# An antibody Fv against an Arthrobacter flavin reductase family protein

An arginine on a short helix marked this site on a flavin reductase family protein from Arthrobacter, with polar loops and a stretch of strand alongside. The structures here were all modelled, so every effect on binding should be read as a prediction, with no measurement behind it.

Target sequence: MSPHSALPAIDAQGLMEAFAGWGSAATVVTVNGADGMPCGVGASAAGPVSQDPPLIHVTLWRSPAARRVLGNSTFAVNVLSQVQAEGARRIARGSASGLVWRNDGGVPVLSGNTATIVCAPWNVYDGGDHVLLVGEVLKYNLGAARPLVLGYGLQSGTDEGGLQPMPVLWSWGRSGL

Starting Fv: VH: QVQLVQSGAEVKKPGSSVKVSCKASGGSLSNHFLSWVRQAPGQGLEWMGWIAPTSGSTNYAQKFQGRVIITADESSNTAYMELNSLKSEDTAVYYCAKRGYYQDSSGNYYYNDAFDIWGQGTMVTVSS VL: DIVLTQTPLSLPVSLGDQASISCRSSQSLLDYDGDNYLHWYLQKPGQSPKLLIYKASNRASGVPDRFSGSGSGTDFTLKISRVEAEDLGVYFCSQSYNVLKATFGAGTKLELK

Predicted starting complex, target first:
Amino acid sequence: MSPHSALPAIDAQGLMEAFAGWGSAATVVTVNGADGMPCGVGASAAGPVSQDPPLIHVTLWRSPAARRVLGNSTFAVNVLSQVQAEGARRIARGSASGLVWRNDGGVPVLSGNTATIVCAPWNVYDGGDHVLLVGEVLKYNLGAARPLVLGYGLQSGTDEGGLQPMPVLWSWGRSGL
Amino acid sequence: QVQLVQSGAEVKKPGSSVKVSCKASGGSLSNHFLSWVRQAPGQGLEWMGWIAPTSGSTNYAQKFQGRVIITADESSNTAYMELNSLKSEDTAVYYCAKRGYYQDSSGNYYYNDAFDIWGQGTMVTVSS
Amino acid sequence: DIVLTQTPLSLPVSLGDQASISCRSSQSLLDYDGDNYLHWYLQKPGQSPKLLIYKASNRASGVPDRFSGSGSGTDFTLKISRVEAEDLGVYFCSQSYNVLKATFGAGTKLELK
């Protein structure tokens, strides 16, 4: 921490600390790639936008993976459940291994979600190093399992008992699936 | 390789409507975006909107909101652009366009970054 | 919307001349992946636009090497090292920074003196 800084620039690391208590449901956006095979990317944020029309948003890092997702006209928003915690850890490392895919009317989705929301793109807005993708909800399904909530700050230091820390939302969507 | 073929030229009176078709061959429009772009004589290109043919969802440029209707018929692999309440300034060539895709050396597919697939254009003339 | 400003709007040349066309963007087109999402098209009379350069500097398939693109951020240039008759027409820049929405410059007409 430098009290001498005369620069107006915001310290990004320090800003992450301000968000340490914030949380959001772990969300993965999935599409058919141009080859028809499933691909996806974890979102830094997701949430409702409007009831009429029914709109949601996802916030994605500007990356090749996000551009693949944005290249498709239909996408799924997979709200992960607590039973998918290990899958979330693998996604954060850029691994699709162990993911269980389903097809929902031609759109790839993950098994075990708290909610699956199938969308058409409504609009895309500039969000700096992210894009803000707004989707119009075409259909949705609810699952029984409770949502997996991830934070923006350091996850618990409870490494006793052998559990790996959960990923943070700011970093987990850098690599695609 | 996908090709886009549009319907023929039209002459319309002010206040009427026009509907231009764009048929894709050599590949499906499903899971893709299709955009409409127009060009008045001697003028630049003007983006009008896109359609996601699978869902039917559309996004229109603000200038055309309320006058343009873009639709698609997946069974015929065809999209349509309808422009209502025509005025003389709507005289233009109307194009459909989309991004193609390529496969890298690892076998992954990527959408091209720019519109590299264009229809031949449809001249719409609005005159009294 | 991202506004693209082309200069000049008309560029008279003799065959064999070097030509240079500018496109300036109202905001940076340099994405966090390191690429500039600015593209160049040529539209010959009576034809649809044809992609020449994508992502600022990459020639599209079949485009002669006398065409080159350069620039980054907000300022971009298309150069033709030696103008041929088939190069005459209108040149447009376009951007895809936010992916689903494109905007275009007003065009530069390359024409004989």

Numbering runs sequentially along each chain. Antibody residues are labelled heavy or light, and the others belong to the target.

At the start, the light chain gathered around Arg62 and Arg67. The heavy chain covered Ala34, the segment from Gly71 to Ser73, and the strand carrying Pro121 and Trp122.

## The heavy-chain rim and the Arg67 helix

The first variant, heavy Pro53 to Phe, probably bound more tightly than the starting design, according to the prediction. The proline had no steady target contact, and the phenylalanine only grazed Ser73. Elsewhere, heavy Asn31 gained a backbone hydrogen bond with Ser73 and heavy Asp113 a salt bridge with Arg67, while heavy Tyr110 left Arg68. The benefit was plausibly indirect, through resettling of the loops. This became the running best.

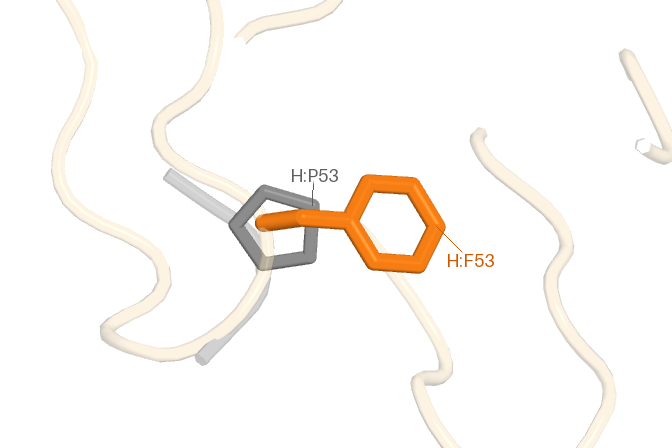
Heavy Pro53 to Phe, with the old side chain gray and the new one orange; target residues, blue in the close-ups, are too distant to appear here. These views use one predicted model apiece and draw its polar contacts as dashes; only those that persist from model to model count as bonds in the text.

With heavy His32 to Ala and light Val99 to Phe, binding was predicted to be better, and both were kept. Heavy position 32 only brushed Ser73 either way. Light Phe99 retained the valine's contacts with Arg67 and Leu70 and reached Ala66 and Val131 too. Fuller coverage of this hydrophobic patch was the likelier explanation, although neither substitution was tried alone.

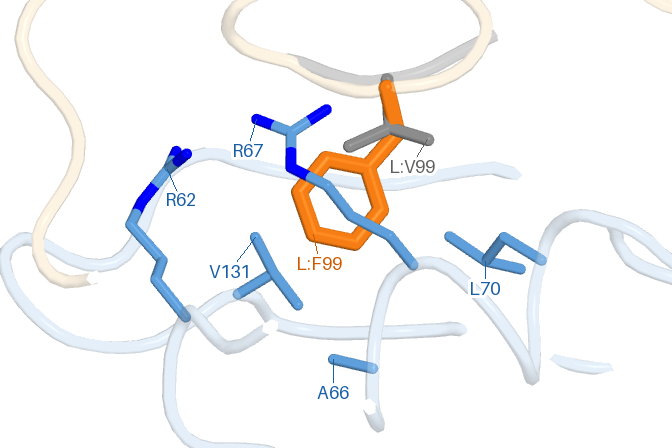
Light Val99 to Phe, with Arg62, Ala66, Arg67, Leu70 and Val131.

Introducing heavy Thr58 to Ala and heavy Asp113 to Glu increased the predicted affinity, and both were carried forward. Position 58 made no lasting contact before or after. The glutamate preserved the salt bridge with Arg67 and also lay against it, while light Tyr37 lost its hydrogen bond to that arginine. The extra methylene may have given a better reach, but the two effects were not separated.

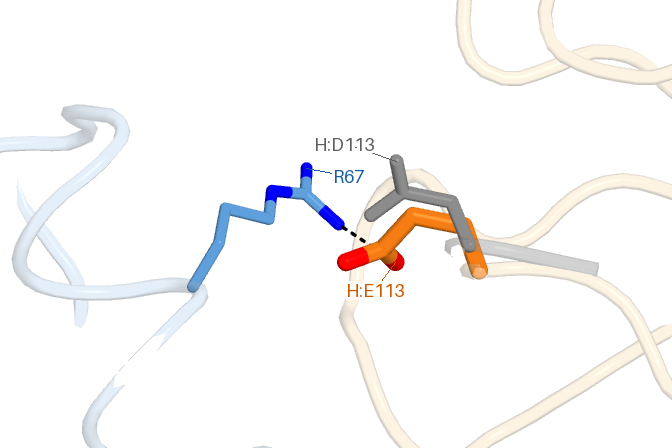
Heavy Asp113 to Glu, with Arg67.

## Aromatic and charged residues of both chains

Heavy Phe33 to Ser with light Lys101 to Ser made the Fv bind far worse in the model. The phenylalanine had rested on Asn72, Ser73 and Pro121, and the lysine had hydrogen-bonded to Asn123 and the Val124 backbone. Serines were presumably too short for either job, but with no reliable pose the new contacts could not be read.

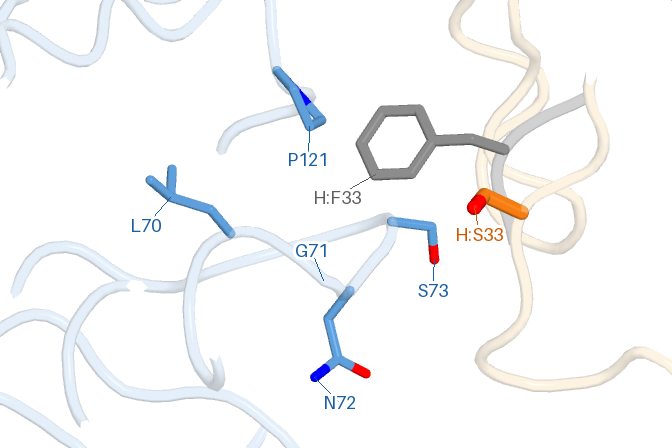
Heavy Phe33 to Ser, with Leu70, Gly71, Asn72, Ser73 and Pro121.

Heavy Tyr101 to Phe with light Asp33 to Phe was predicted to bind much more loosely than the running best. The tyrosine had hardly met Ala34, whereas the aspartate had sat against Ser63 and Pro64. Again no trustworthy pose emerged. Exchanging a small acid for a greasy ring near Arg62 was the more drastic change, though its share of the loss was unknown.

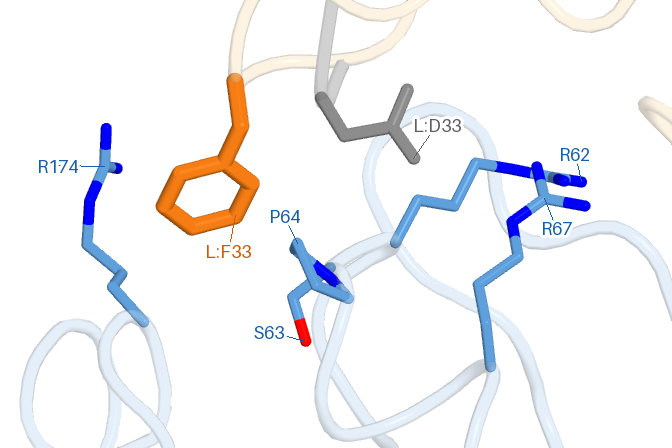
Light Asp33 to Phe, with Arg62, Ser63, Pro64, Arg67 and Arg174.

When heavy Tyr111 to Trp was combined with light Asp31 to Asn, the expected binding was far poorer. The tyrosine had hydrogen-bonded to Asn72 and the backbone of Asn32 and Gly33. Tryptophan still covered Ala34 and Gly71 but bonded only to the Gly71 backbone. Light Asn31 stayed on Arg62, with a hydrogen bond to its backbone replacing the salt bridges to Arg62 and Arg67. Losing either the hydroxyl or the charge could have been costly.

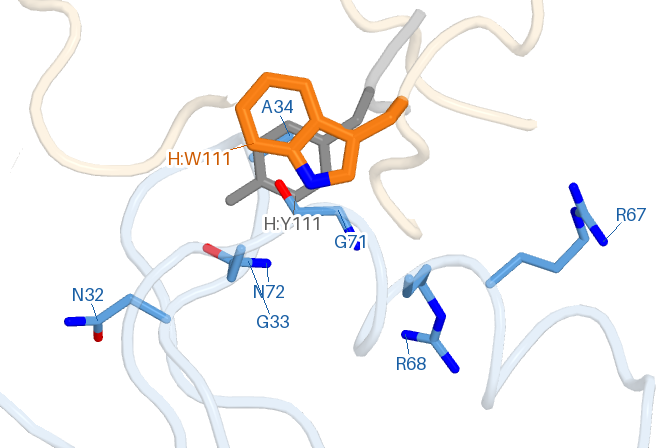
Heavy Tyr111 to Trp, with Asn32, Gly33, Ala34, Arg67, Arg68, Gly71 and Asn72.

## CDR-H1, CDR-H2 and the Trp122 strand

Introducing heavy Ser57 to Tyr sharply decreased the predicted affinity. The serine's hydrogen bond to Glu136 gave way to packing on Pro121 and Trp122 and a bond to the Trp122 backbone. Meanwhile, heavy Ser55 left Leu138 and heavy Tyr111 lost contact with Asn32 and Gly33. The long ring may have been accommodated at the expense of the wider interface.

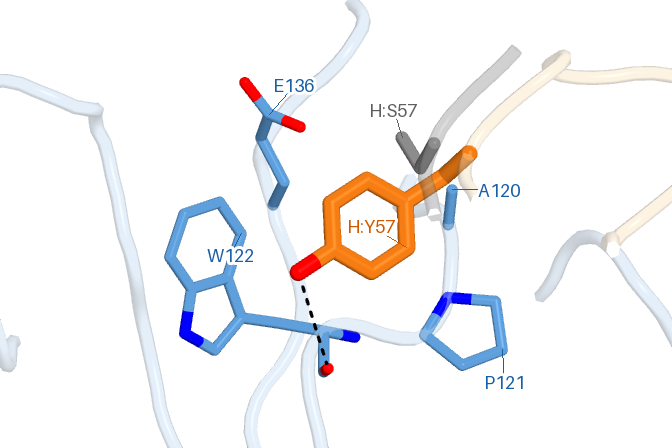
Heavy Ser57 to Tyr, with Ala120, Pro121, Trp122 and Glu136.

Heavy Asn31 to His with heavy Trp50 to Tyr made the modelled binding far worse. The histidine kept hydrogen bonds with Ser73 and Thr74 but lacked the asparagine's hold on Asn72. The tryptophan had leaned on Trp122, whereas the smaller tyrosine only skimmed Asn123. Heavy Ser57 also lost Glu136. Weaker packing against the strand was a plausible cause, though it was not isolated.

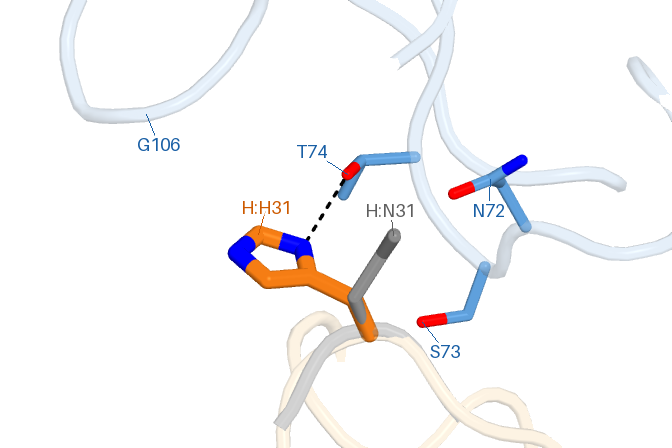
Heavy Asn31 to His, with Asn72, Ser73, Thr74 and Gly106.

Heavy Ser57 to His was predicted to bind more tightly, and became the running best. Like tyrosine, histidine gave up Glu136 for packing on Trp122 and a hydrogen bond to its backbone, so that exchange alone could not explain the result. This time heavy Tyr111 kept its bonds to Asn32 and Gly33, and heavy Thr54 gained packing and hydrogen bonds at Ser73. The compact imidazole apparently fitted with less disturbance.

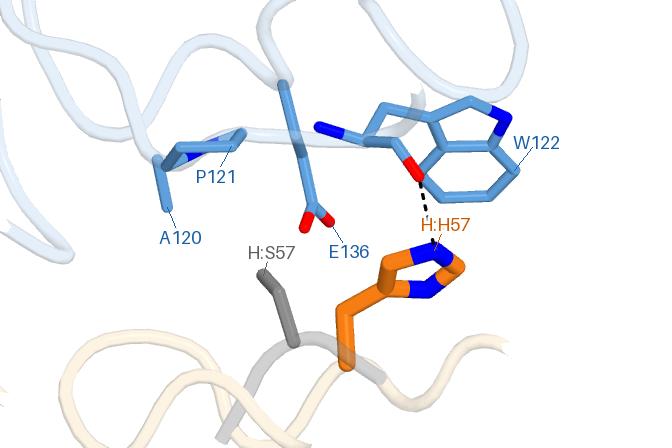
Heavy Ser57 to His, with Ala120, Pro121, Trp122 and Glu136.

## CDR-H3 and the flanking loops

With heavy Tyr111 to Leu, binding was expected to be poorer. Leucine touched only Gly71, giving up the packing on Gly33 and Ala34 and the hydrogen bonds to Asn32, Gly33 and Asn72. As the sole substitution, it suggested that this spot needed the reach and hydroxyl of tyrosine, consistent with the tryptophan variant.

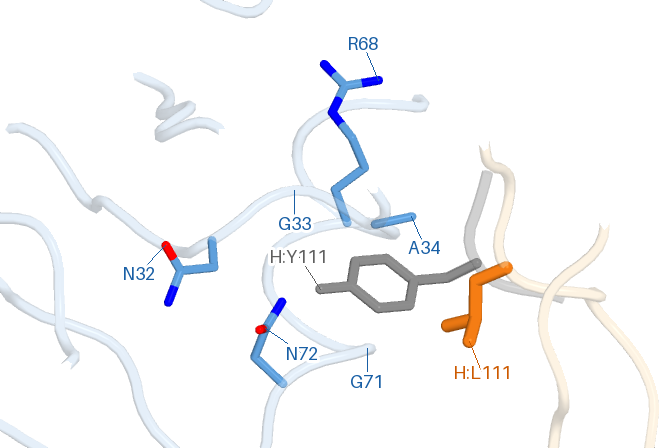
Heavy Tyr111 to Leu, with Asn32, Gly33, Ala34, Arg68, Gly71 and Asn72.

Introducing heavy Ala32 to Leu and light Ser96 to Trp greatly reduced the computed affinity. Both positions kept their main-chain hydrogen bonds, to Ser73 and Arg67 respectively, and neither larger side chain added a contact. Neighbouring heavy Asn31 lost hydrogen bonds to Asn72, Ser73 and Thr74. Bulk at either position may have shifted the loops.

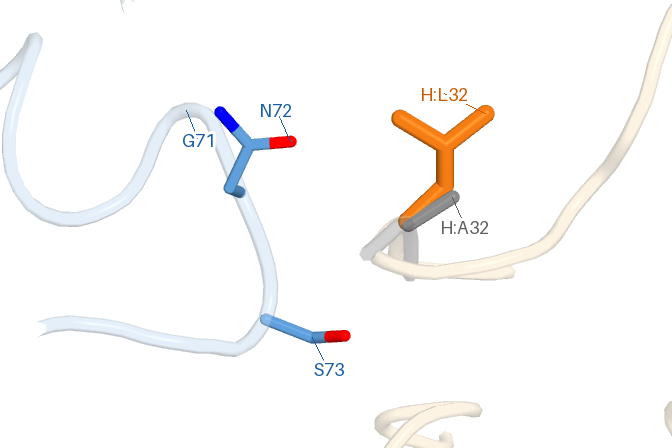
Heavy Ala32 to Leu, with Gly71, Asn72 and Ser73.

Light Asp33 to Leu made the Fv a far worse binder in the prediction. Leucine lay against Ser63 and Pro64 just as aspartate had, but nearby light Asp31 lost its packing and salt bridge with Arg62. The aspartate may have supported the loop's shape or its attraction to this basic surface, which would also fit the earlier phenylalanine variant.

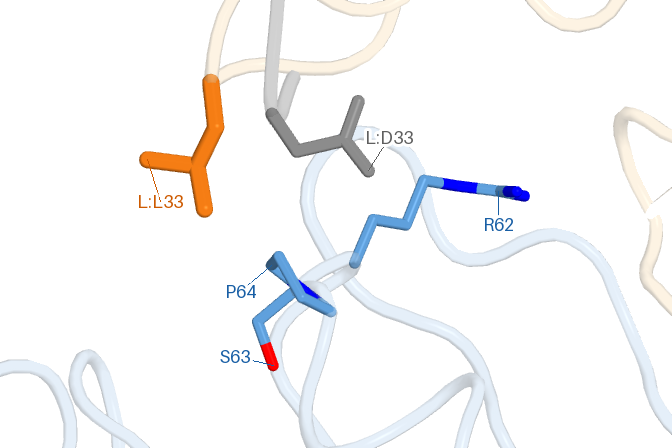
Light Asp33 to Leu, with Arg62, Ser63 and Pro64.

Heavy His57 to Phe with heavy Tyr101 to Thr was predicted to be much looser than the running best. Phenylalanine, whose ring has no hydrogen-bonding group, left Trp122 for Ala120, Glu136 and Leu138. Threonine settled on Ala34, which the tyrosine had only grazed. Heavy Trp50 also lost Trp122, and heavy Thr54 its bonds to Ser73. A displaced CDR-H2 seemed the likelier cause, though the threonine could have contributed.

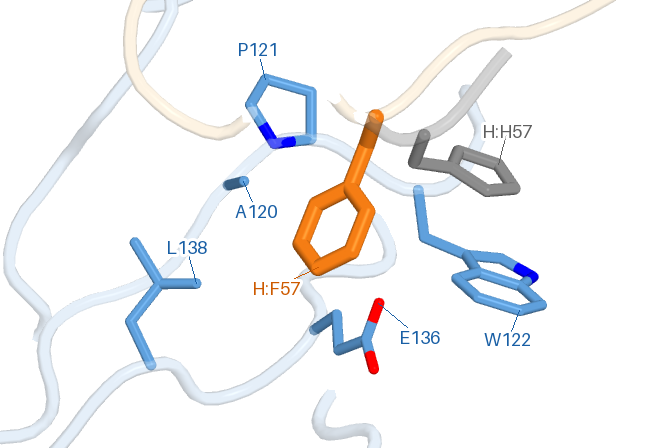
Heavy His57 to Phe, with Ala120, Pro121, Trp122, Glu136 and Leu138.

## Around Arg67 and Ser73

With light Phe99 to Glu, the predicted binding was poorer. Glutamate formed salt bridges with Arg62 and Arg67 and still touched Leu70, but no longer reached Ala66 or Val131. Both arginines already had acidic partners, so another charge probably did not repay the lost hydrophobic cover.

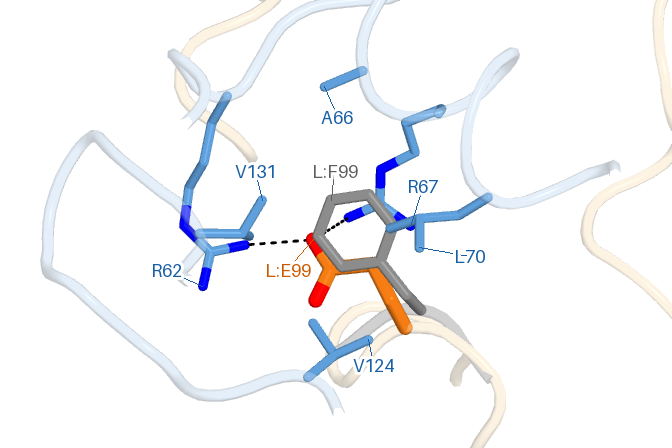
Light Phe99 to Glu, with Arg62, Ala66, Arg67, Leu70, Val124 and Val131.

Introducing light Ser96 to Thr left the predicted affinity about the same, and the serine stayed. Both residues bonded to Arg67 through their main chain, which probably explained the tolerance for an added methyl group. Heavy Trp50 lost its packing on Trp122 without evident cost.

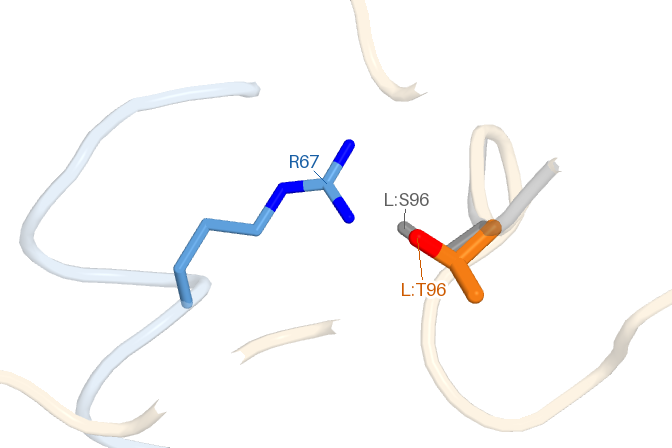
Light Ser96 to Thr, with Arg67.

Heavy Asn31 to Lys with light Ser96 to Asn made no clear difference to modelled binding, and was not adopted. Lysine kept the backbone pairing with Ser73, lost Asn72 and Thr74, and reached the Gly106 backbone. Light Asn96 preserved the main-chain bond to Arg67. Both positions seemed to work largely through their backbones, although offsetting effects were possible.

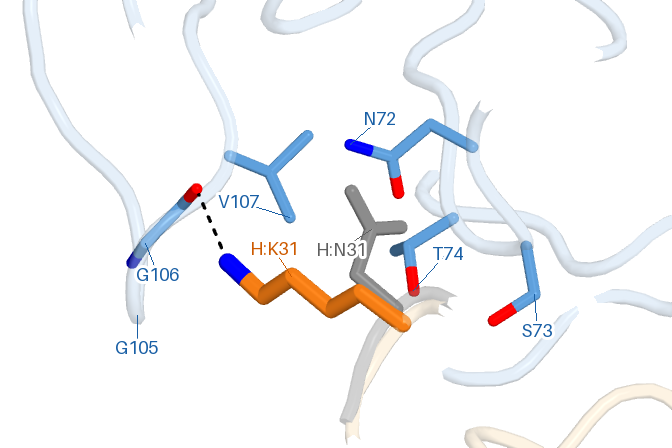
Heavy Asn31 to Lys, with Asn72, Ser73, Thr74, Gly105, Gly106 and Val107.

Heavy Phe33 to Lys with heavy Glu113 to Tyr was predicted to bind far more loosely. Lysine replaced the ring's packing on Asn72, Ser73 and Pro121 with hydrogen bonds to the Leu70 and Asn72 backbone. Tyrosine lay on Arg67 and Leu70 and bonded to the backbone of Arg67 and Gly71, but the salt bridge was gone. The new bonds apparently could not make up for the lost ring, the lost charge, or both.

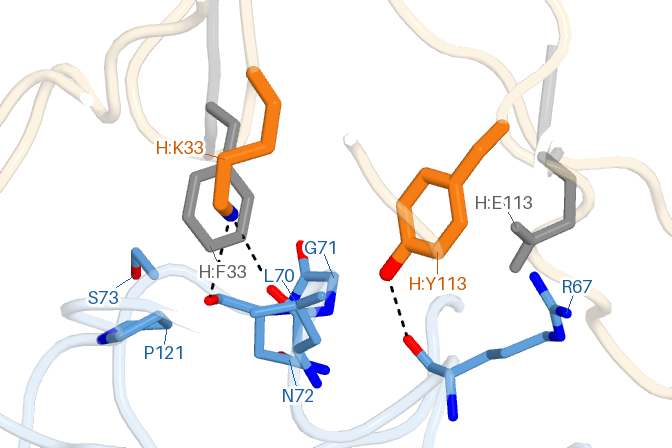
Heavy Phe33 to Lys and heavy Glu113 to Tyr, with Arg67, Leu70, Gly71, Asn72, Ser73 and Pro121.

## The whole interface

The overall best design carried heavy Ala32, Phe53, His57, Ala58 and Glu113, together with light Phe99. It was predicted to bind far better than the starting Fv, and its interface was modelled with confidence.

Final Fv: VH: QVQLVQSGAEVKKPGSSVKVSCKASGGSLSNAFLSWVRQAPGQGLEWMGWIAFTSGHANYAQKFQGRVIITADESSNTAYMELNSLKSEDTAVYYCAKRGYYQDSSGNYYYNEAFDIWGQGTMVTVSS VL: DIVLTQTPLSLPVSLGDQASISCRSSQSLLDYDGDNYLHWYLQKPGQSPKLLIYKASNRASGVPDRFSGSGSGTDFTLKISRVEAEDLGVYFCSQSYNFLKATFGAGTKLELK

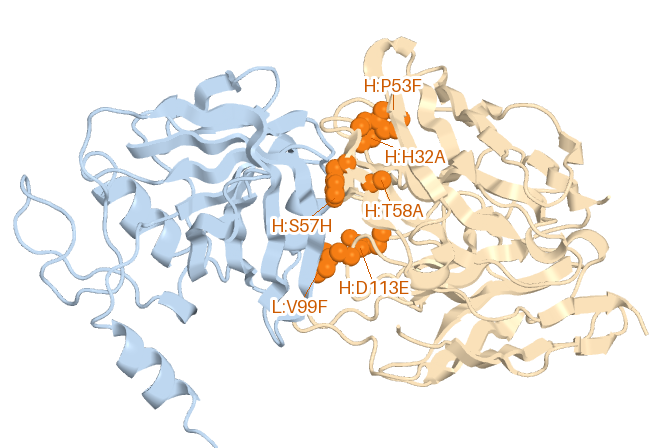
The final complex, with the target pale blue, the binder pale orange and the side chains that differ from the start as orange spheres.

Around Arg62 and Arg67, the predictions favored acids at light 31, light 33 and heavy 113, with a hydrophobic ring at light 99 covering Ala66, Leu70 and Val131. On the heavy side, they favored tyrosine at 111 for its hydrogen bonds, a compact polar histidine at 57 against Trp122, and phenylalanine in place of proline at 53. Heavy Phe33 and Trp50 looked worth keeping, although the evidence for them, as for light 31 and heavy 113, came from paired substitutions.

The backbone contacts at heavy 31 and light 96 allowed some side-chain variation. The predictions argued against hydrophobic residues at light 33, an acid at light 99, larger rings at heavy 57, and adding bulk at heavy 32 and light 96 together. New local contacts were of little predicted value when established ones were lost to make them.